Side-chain swaps in an antibody Fv against a bacterial SRCR domain-containing protein

The surface this antibody covers is a patch of loops and short strands on an SRCR domain-containing protein from Pseudomonadota. It offers exposed backbone, nonpolar side chains, a histidine and an aspartate.

Target sequence: MPGALMHLGAAVTCAHGGPATPTSPYSRVTLSGRAVVTVAGSYTVAYCNLPSAAAALRCVAGQWLSGTTRVFAGGRALALDTSLSLCVPNGAPLVVLDCQTRVSAV

Starting antibody: VH: EVQLVQSGAEVKKPGASVKVSCKASGYTSTRLAIHWVRQAPGQGLEWIGGIIPGYGRTYYRRKFQGRVTMTADTSTSTVYMELSSLRSEDTAVYYCARPTEYYYVYVTPFDYWGQGTLVTVSS VL: DVQVTQSPSSLSASVGDRVTITCRSSQSLLPGYGYKYLSWYLHKPGKAPQLLIYDVSNRASGVPDRFSGSGSGTDFTLTISSLQPEDFATYYCLQSFYRYNTFGQGTKVEIK

Folding the sequences together gives this model.
């Protein structure tokens, strides 16, 4: 599925509005100076907004589960704004609020 | 206290476009998605798509790709759904809806609903 | 797209009856591969839909205890333990799979 390439500095949250930040962006490939994110790369999620009654389920980490089929960095698929995703422990997706739109891939 | 107020009923001819508005009042956030759902006469509920107003990011059901455009005016807390190339089967009540509380940005449940807007497509 | 089928399409029942409505998706909602955001709505003519159950089994605020949800995988159930006069309506399940939302076709609950 085509989509815009994900990168360090894109605005990403868990489905519960918690900010998500890449922990291991791939710095050898950049988009206007911002490292790309591969499928294997993970995100740290802070301040997941699930209420205190569900605090044990609050998102703490996330990752992309699908990515590009024709473009790779370091032998890994690149994450797209259309990629499938998963946060733990509750299984919610990552949500892309904003990212660059000039570079897309398949 | 959150309210979603939609624009009034519309009558359109086949081939025309319609633009329905949904104004949010009470506590809201431009990071919460506003979704659109319709019900044609004698049919069930059908999800059309959604928009995150602060970023303009949209998601459309594939059936509506190419015919639907969702936009937002964050200064007035209003989102719009425009459906083009109207056909008689597009006659329906159109609802906007959003999730409760900030922790459900895209993902249902839809806890707040607009009152509905009847769009009638007839020759 | 995920397909969602409700059963039955309609039923007739009396006040006090136990009512069971099922919702089946074409794709498994297993933890770790898809996310199980499945919700149930009540809809009456001329009114907006009303949320009853979210995340499979959680009652929405103000929803009576007679409503309960259960299920896993591809099969989900809404149960009304003792039907009340205000419960005659059409019921919809809604499956969210990642960013896509699909309603079941609806189940009309009518007075016998």
């Amino acid at each position: 599925m085509p989509g815009a390439l994900m990168h360090l500095g894109a605005a990403v949250t868990c489905a519960h509005g918690g900010p998500a930040t890449p922990t291991s962006p791939y710095s050898r490939v950049t988009l206007s100076g911002r490292a790309v994110v591969t499928v294997a790369g993970s995100y740290t999620v802070a301040y997941c907004n699930l209420p205190s009654a569900a605090a044990a389920l609050r998102c703490v980490a996330g990752q992309w589960l699908s990515g590009t089929t024709r473009v790779f960095a370091g032998g890994r698929a690149l994450a797209l704004d259309t990629s499938l995703s998963l946060c733990v422990p509750n299984g919610a997706p990552l949500v892309v609020l904003d990212c660059q739109t000039r570079v897309s891939a398949v | 206290e959150v309210q979603l107020v939609q624009s009034g009923a519309e009558v359109k001819k086949p081939g025309a476009s319609v633009k329905v508005s949904c104004k949010a009042s009470g506590y809201t956030s431009t990071r919460l998605a506003i979704h659109w759902v319709r019900q044609a006469p004698g049919q069930g509920l059908e999800w059309i798509g959604g928009i995150i107003p602060g970023y303009g990011r949209t998601y459309y059901r594939r059936k509506f790709q190419g015919r639907v455009t969702m936009t937002a005016d964050t200064s007035t807390s209003t989102v719009y759904m425009e459906l083009s190339s109207l056909r008689s089967e597009d006659t329906a009540v159109y609802y906007c809806a959003r999730p409760t509380e900030y922790y459900y940005v895209y993902v249902t449940p839809f806890d707040y609903w607009g009152q509905g807007t009847l769009v009638t497509v007839s020759s | 797209d995920v397909q969602v089928t409700q059963s039955p399409s309609s039923l007739s029942a009396s006040v006090g009856d136990r009512v069971t409505i099922t919702c089946r998706s074409s794709q498994s909602l297993l933890p770790g591969y898809g996310y199980k955001y499945l919700s149930w709505y009540l809809h009456k003519p001329g009114k907006a839909p009303q949320l009853l159950i979210y995340d499979v089994s959680n009652r929405a605020s103000g929803v009576p205890d007679r409503f309960s949800g259960s299920g896993s995988g591809t099969d989900f159930t809404l149960t009304i333990s003792s039907l009340q006069p205000e419960d005659f309506a059409t019921y919809y399940c809604l499956q969210s799979f990642y960013r896509y939302n699909t309603f079941g076709q609806g189940t009309k609950v009518e007075i016998k």

Numbering runs sequentially along each chain, not by an antibody scheme. Every structure here is modelled, and every effect on binding is computed from those models rather than measured.

At the start, the heavy chain covers target A15 to G17, N49, D81, P93 and V95 to D98. The light chain reaches target H16, T82, L84, N90 and A92. Each design is built on and compared with the best so far, called the incumbent.

If light-chain R99D and Y100R are made together, does the antibody lose grip on the target?

Prediction: Yes, its grip loosens greatly. In the incumbent, light-chain R99 hydrogen-bonds to the backbone of target T82, while light-chain Y100 makes no lasting contact. The variant cannot be placed reliably on the target. An aspartate near target D81 may be repelled, but the effects of the swaps cannot be separated. The start remains the incumbent.

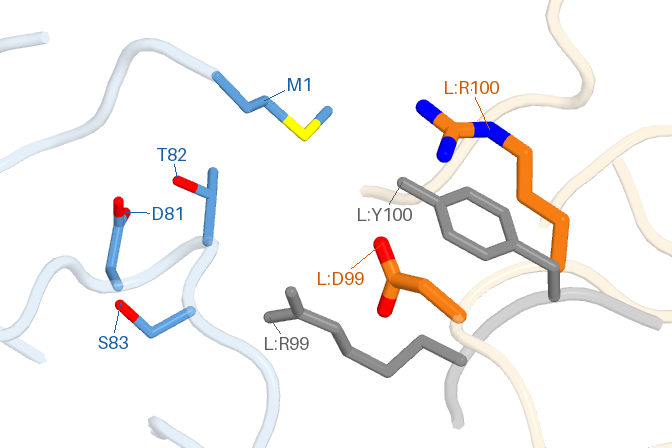
Light-chain R99D and Y100R are overlaid on the earlier pose near target D81, T82 and S83, with old side chains gray, new ones orange and target residues blue. Each close-up shows one of several predicted models, with close polar atoms joined by dashes; the discussion ignores those that don't recur across predictions.

Judge the light-chain Y98N design: does binding drop?

Prediction: No, it climbs. The tyrosine in this CDR-L3 position rests against target L84. Asparagine keeps that contact and adds hydrogen bonds to the backbone of target S83 and S85, while light-chain F97 also settles against target L84. A compact amide probably suits this exposed backbone better than a bulky ring. This design becomes the incumbent.

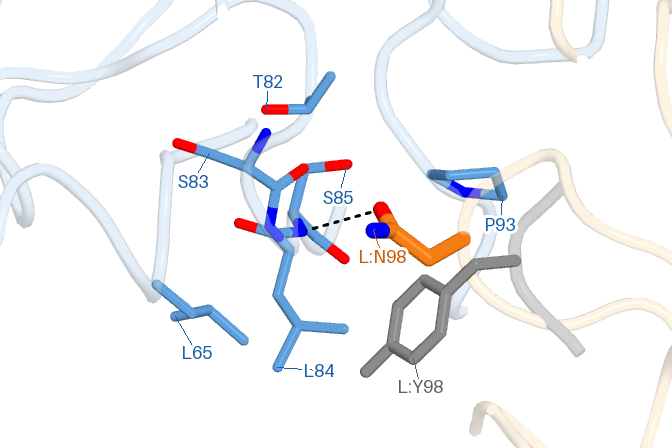
Light-chain Y98N is shown with target L65, T82 to S85 and P93.

Say light-chain Y37A goes into the binder. Gain, loss, or no real change in binding?

Prediction: No real change. In the incumbent, this CDR-L1 tyrosine hydrogen-bonds to target H16 and N90 and lies against target A92. Alanine gives up those contacts, while nearby light-chain Y35 picks up target G91. Either the tyrosine adds little overall or its neighbors compensate. The swap is not kept.

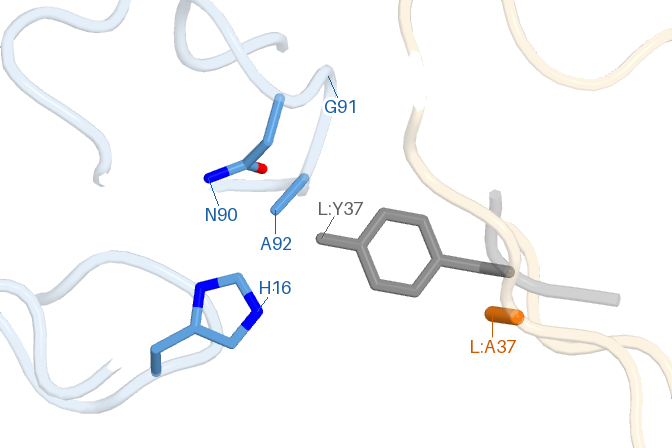
Light-chain Y37A is shown with target H16, N90, G91 and A92.

How does light-chain Y37F rate as a change to binding?

Prediction: Neutral, most likely. Phenylalanine lacks the hydroxyl that bonds to target H16 and N90, and its ring lies against target G91 and A92. This again suggests that those hydrogen bonds bring little net benefit. The incumbent stands.

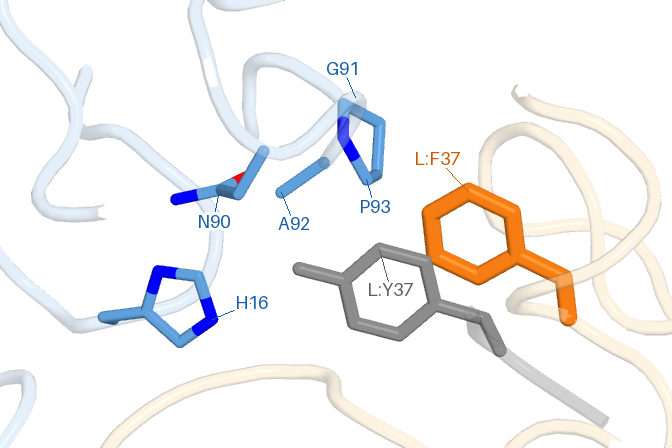
Light-chain Y37F is shown with target H16 and N90 to P93.

With heavy-chain Y106F and light-chain R99N, does the antibody lose grip?

Prediction: No, its grip tightens. The incumbent's light-chain R99 bonds to the backbone of target D81, S83 and L94 and touches target P93 and V95. Asparagine retains just the P93 contact and L94 bond, and neighboring light-chain N98 gains a bond to target S85. In CDR-H3, heavy-chain Y106 touches target V95, whereas phenylalanine has no consistent contact in this model. The contacts do not readily explain the gain, and this design cannot assign it to either swap. Both are carried forward.

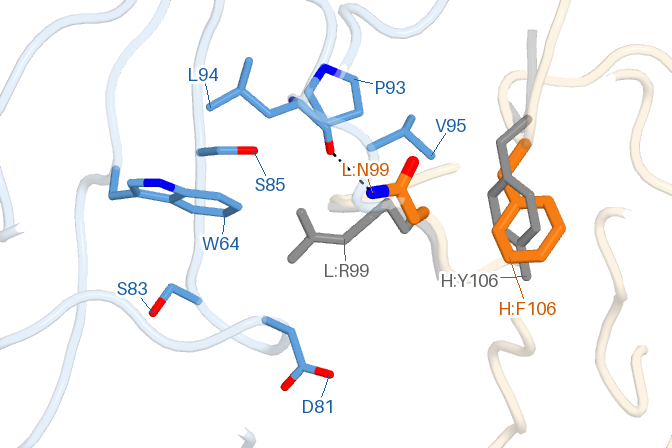
Light-chain R99N and heavy-chain Y106F are shown with target D81, S83, S85 and P93 to V95.

Judge light-chain Y37G: does binding to the target drop?

Prediction: No, it rises. Glycine loses the tyrosine's contacts with target H16, N90 and A92, but its loop gains backbone-to-backbone hydrogen bonds, from light-chain Y33 to target P89 and N90 and from light-chain G34 to target N90. Since alanine is neutral in an earlier background, glycine's backbone freedom may matter more than removing the ring. This design becomes the incumbent.

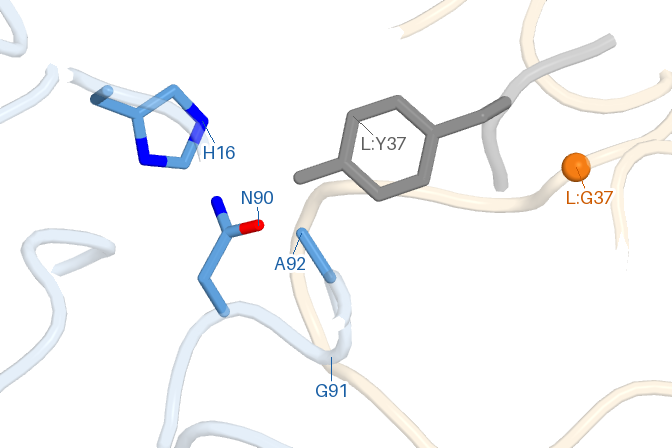
Light-chain Y37G is shown with target H16, N90, G91 and A92.

Suppose the binder carries light-chain L30E. Gain, loss, or no real change?

Prediction: Loss. This CDR-L1 leucine nestles against target L84 and L86. Glutamate holds neither, and light-chain Y33 loses its backbone bonds to target P89 and N90. A charged group is costly to bury among leucines, and losing this anchor probably unsettles the loop. The leucine stays.

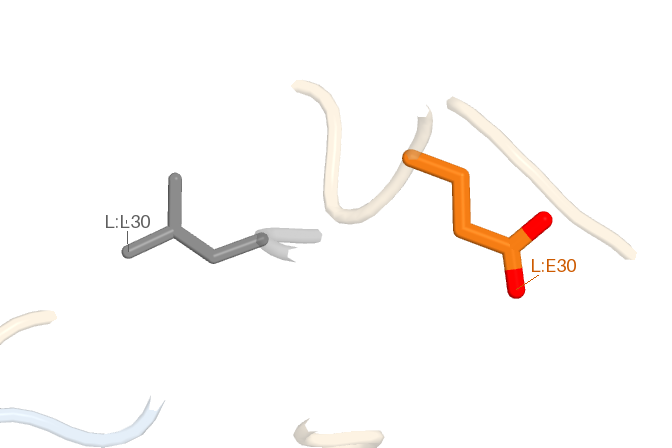
Light-chain L30E is shown with the old binder overlaid on the new pose and no target residue close enough to draw.

How do heavy-chain R31S and Y103W rate as a pair?

Prediction: Very harmful, most likely. Heavy-chain R31 bonds to the backbone of target G17, whereas serine only grazes target L97. Heavy-chain Y103 lies across target H16, N49, L50 and P51, of which tryptophan keeps only N49. The antibody shifts, and heavy-chain V105 loses its backbone bond to target A15. The shorter side chain, the larger ring or both could be responsible. Neither is kept.

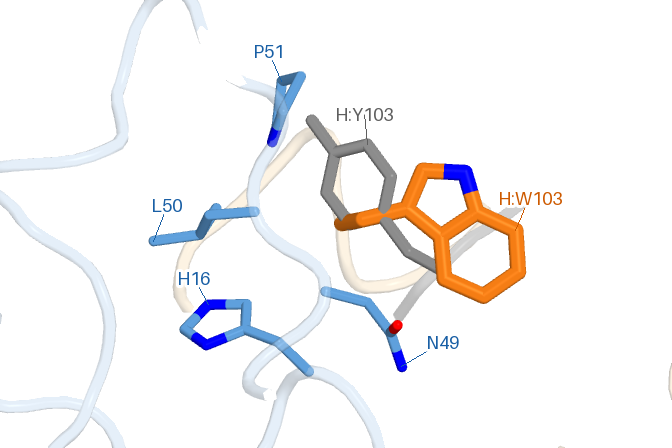
Heavy-chain Y103W is shown with target H16, N49, L50 and P51.

If heavy-chain R57E and light-chain Y100K are made, does the binder lose grip?

Prediction: Yes, its grip loosens sharply. In CDR-H2, heavy-chain R57 forms a salt bridge with target D81, bonds to the backbone of target V96 and lies along target V96 and L97. Light-chain Y100 merely brushes target T82. The variant has no dependable bound arrangement. Repulsion between glutamate and target D81 is plausible, though the accompanying swap leaves the cause open. The incumbent stands.

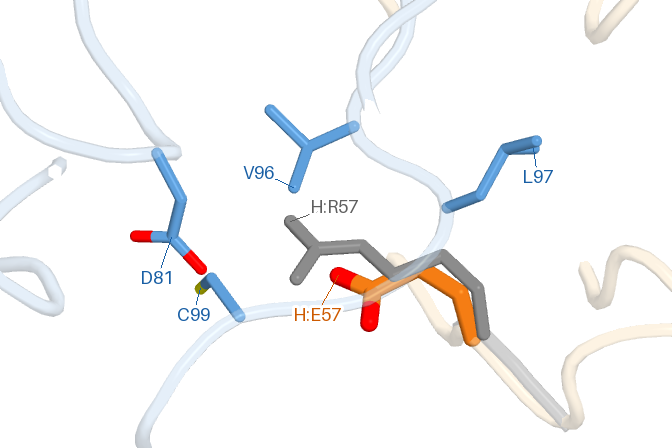
Heavy-chain R57E is overlaid on the earlier pose beside target D81, V96, L97 and C99.

Judge the light-chain N99R design: does binding drop?

Prediction: Yes, it drops steeply. Arginine keeps the bond to the backbone of target L94 and adds another to that of S83, but gives up asparagine's contact with target P93. Elsewhere, light-chain L30 leaves target L84, and light-chain Y33 and N98 lose bonds to target P89 and T82, respectively, although other contacts form. The longer side chain may disturb how both light-chain loops sit. This lone reversal supports asparagine here, and it stays.

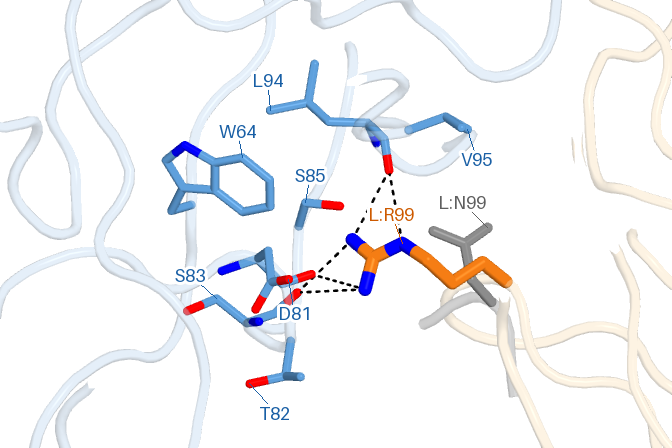
Light-chain N99R is shown with target D81 to S83, S85, L94 and V95.

Say heavy-chain Y59F is introduced. Gain, loss, or no real change in binding?

Prediction: Loss. The incumbent's tyrosine hydrogen-bonds to the backbone of target V96, while phenylalanine only skims target V95 and V96. Light-chain Y33 also loses its backbone bonds to target P89 and N90. The hydroxyl is the only chemical difference, so it appears to matter here in a way that it does not at light-chain position 37. The tyrosine stays.

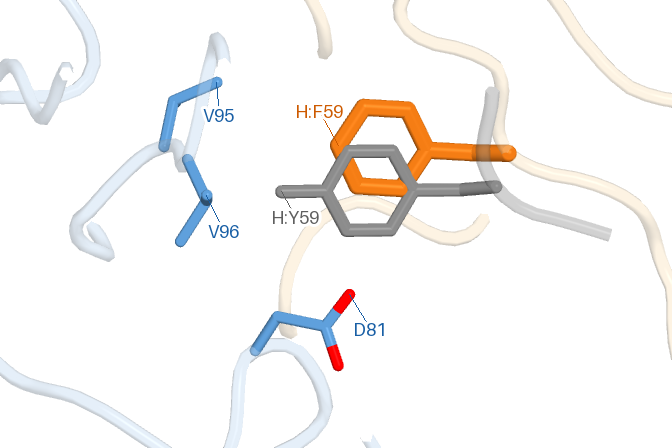
Heavy-chain Y59F is shown with target D81, V95 and V96.

How does heavy-chain R31Y rate for binding?

Prediction: Very harmful, most likely. This CDR-H1 arginine bonds to the backbone of target G17, and with tyrosine the model finds no convincing placement for the antibody. A rigid ring may be unable to match arginine's flexible reach to that backbone, though there are no new contacts to check. The swap is dropped.

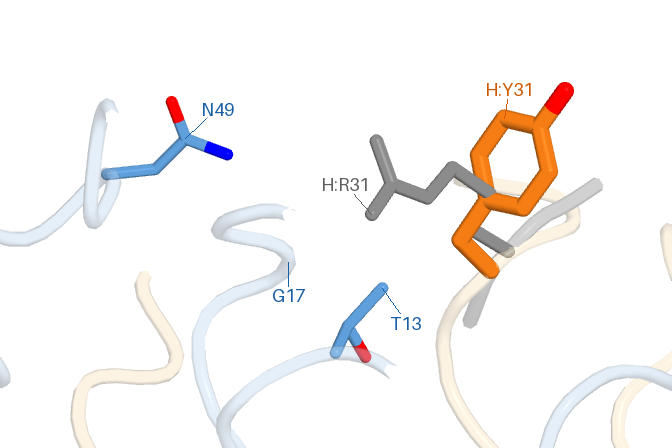
Heavy-chain R31Y is overlaid on the earlier pose near target T13, G17 and N49.

With heavy-chain R57Y and light-chain Y33N, does the antibody lose grip?

Prediction: Yes, its grip weakens greatly. Tyrosine cannot reproduce the arginine's salt bridge with target D81. Light-chain Y33 bonds to target P89 and N90 through its backbone, which asparagine could in principle also do, but its fit against P89 may suffer. The variant yields no trustworthy pose, and neither swap can be singled out. The incumbent stands.

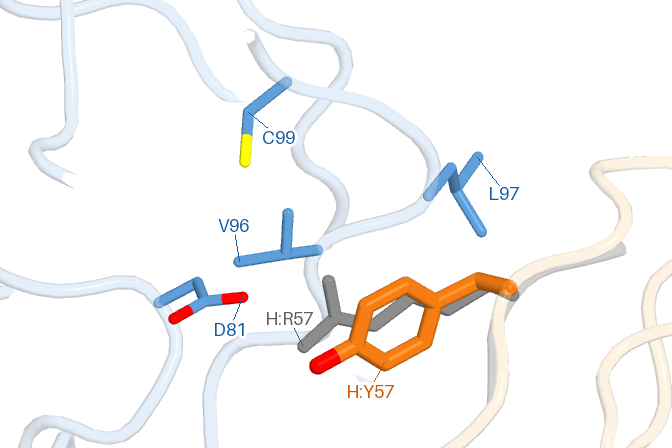
Heavy-chain R57Y is overlaid on the earlier pose beside target D81, V96, L97 and C99.

Judge heavy-chain R57K with light-chain N98R: does binding drop?

Prediction: Yes, it falls a long way. Lysine keeps the positive charge but may not span target D81 and the V96 backbone as arginine does. Light-chain N98 bonds to the backbone of target T82, S83 and S85, where a long arginine may fit poorly. With no reliable pose for the variant, either explanation remains possible. Neither swap is kept.

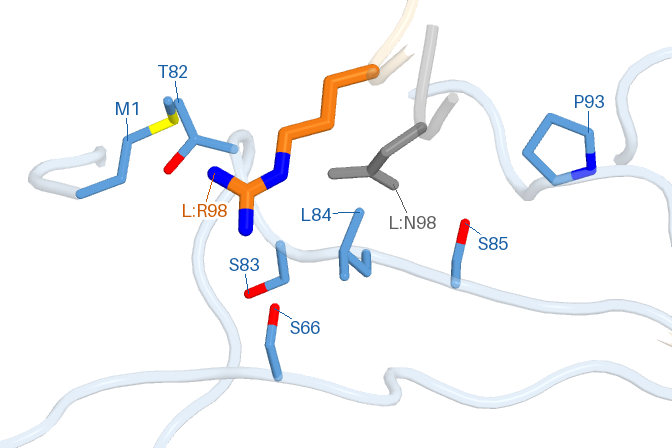
Light-chain N98R is overlaid on the earlier pose near target T82 to S85 and P93.

Suppose light-chain Y35S is made. Gain, loss, or no real change?

Prediction: Loss. The tyrosine covers target G91, A92 and P93 while its backbone bonds to that of target N90. Serine keeps none of this, and the backbone bonds of light-chain Y33 go too. The ring probably holds CDR-L1 where its backbone can pair with the target's. The incumbent stands.

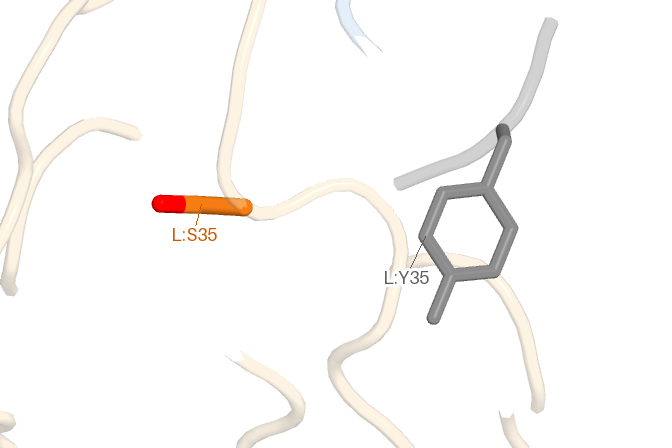
Light-chain Y35S is shown with the old binder overlaid on the new pose and no target residue near enough to draw.

The best design overall carries heavy-chain Y106F and light-chain Y37G, Y98N and R99N. It is predicted to bind far better than the start, and its interface is modelled with confidence.

Final sequence: VH: EVQLVQSGAEVKKPGASVKVSCKASGYTSTRLAIHWVRQAPGQGLEWIGGIIPGYGRTYYRRKFQGRVTMTADTSTSTVYMELSSLRSEDTAVYYCARPTEYYYVFVTPFDYWGQGTLVTVSS VL: DVQVTQSPSSLSASVGDRVTITCRSSQSLLPGYGYKGLSWYLHKPGKAPQLLIYDVSNRASGVPDRFSGSGSGTDFTLTISSLQPEDFATYYCLQSFNNYNTFGQGTKVEIK

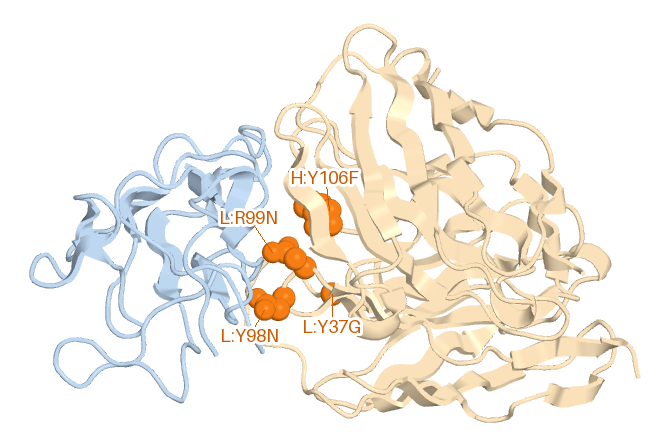
The whole final complex is shown with the target pale blue, the binder pale orange and the side chains that differ from the start as orange spheres.

Against this target, the predictions favor hydrogen bonds to exposed backbone, supported by nonpolar contacts. On the light chain, that means compact asparagines at 98 and 99 for the backbone around target S83 and L94, leucine at 30 against target L84 and L86, tyrosine at 35 over target G91 to P93, and glycine at 37, which appears to let CDR-L1 pair with target P89 and N90.

On the heavy chain, they favor arginine at 31 for target G17 and a hydroxyl-bearing tyrosine at 59 for target V96. Heavy-chain R57 at target D81 and heavy-chain Y103 at target H16 and N49 to P51 also look worth keeping, though they are changed only in paired swaps. Heavy-chain F106 touches target V95 in the final model, but its own benefit is unresolved. The predictions argue against a charge at light-chain 30, bulky residues at light-chain 98 and 99, losing the ring at light-chain 35, and adding one at heavy-chain 31.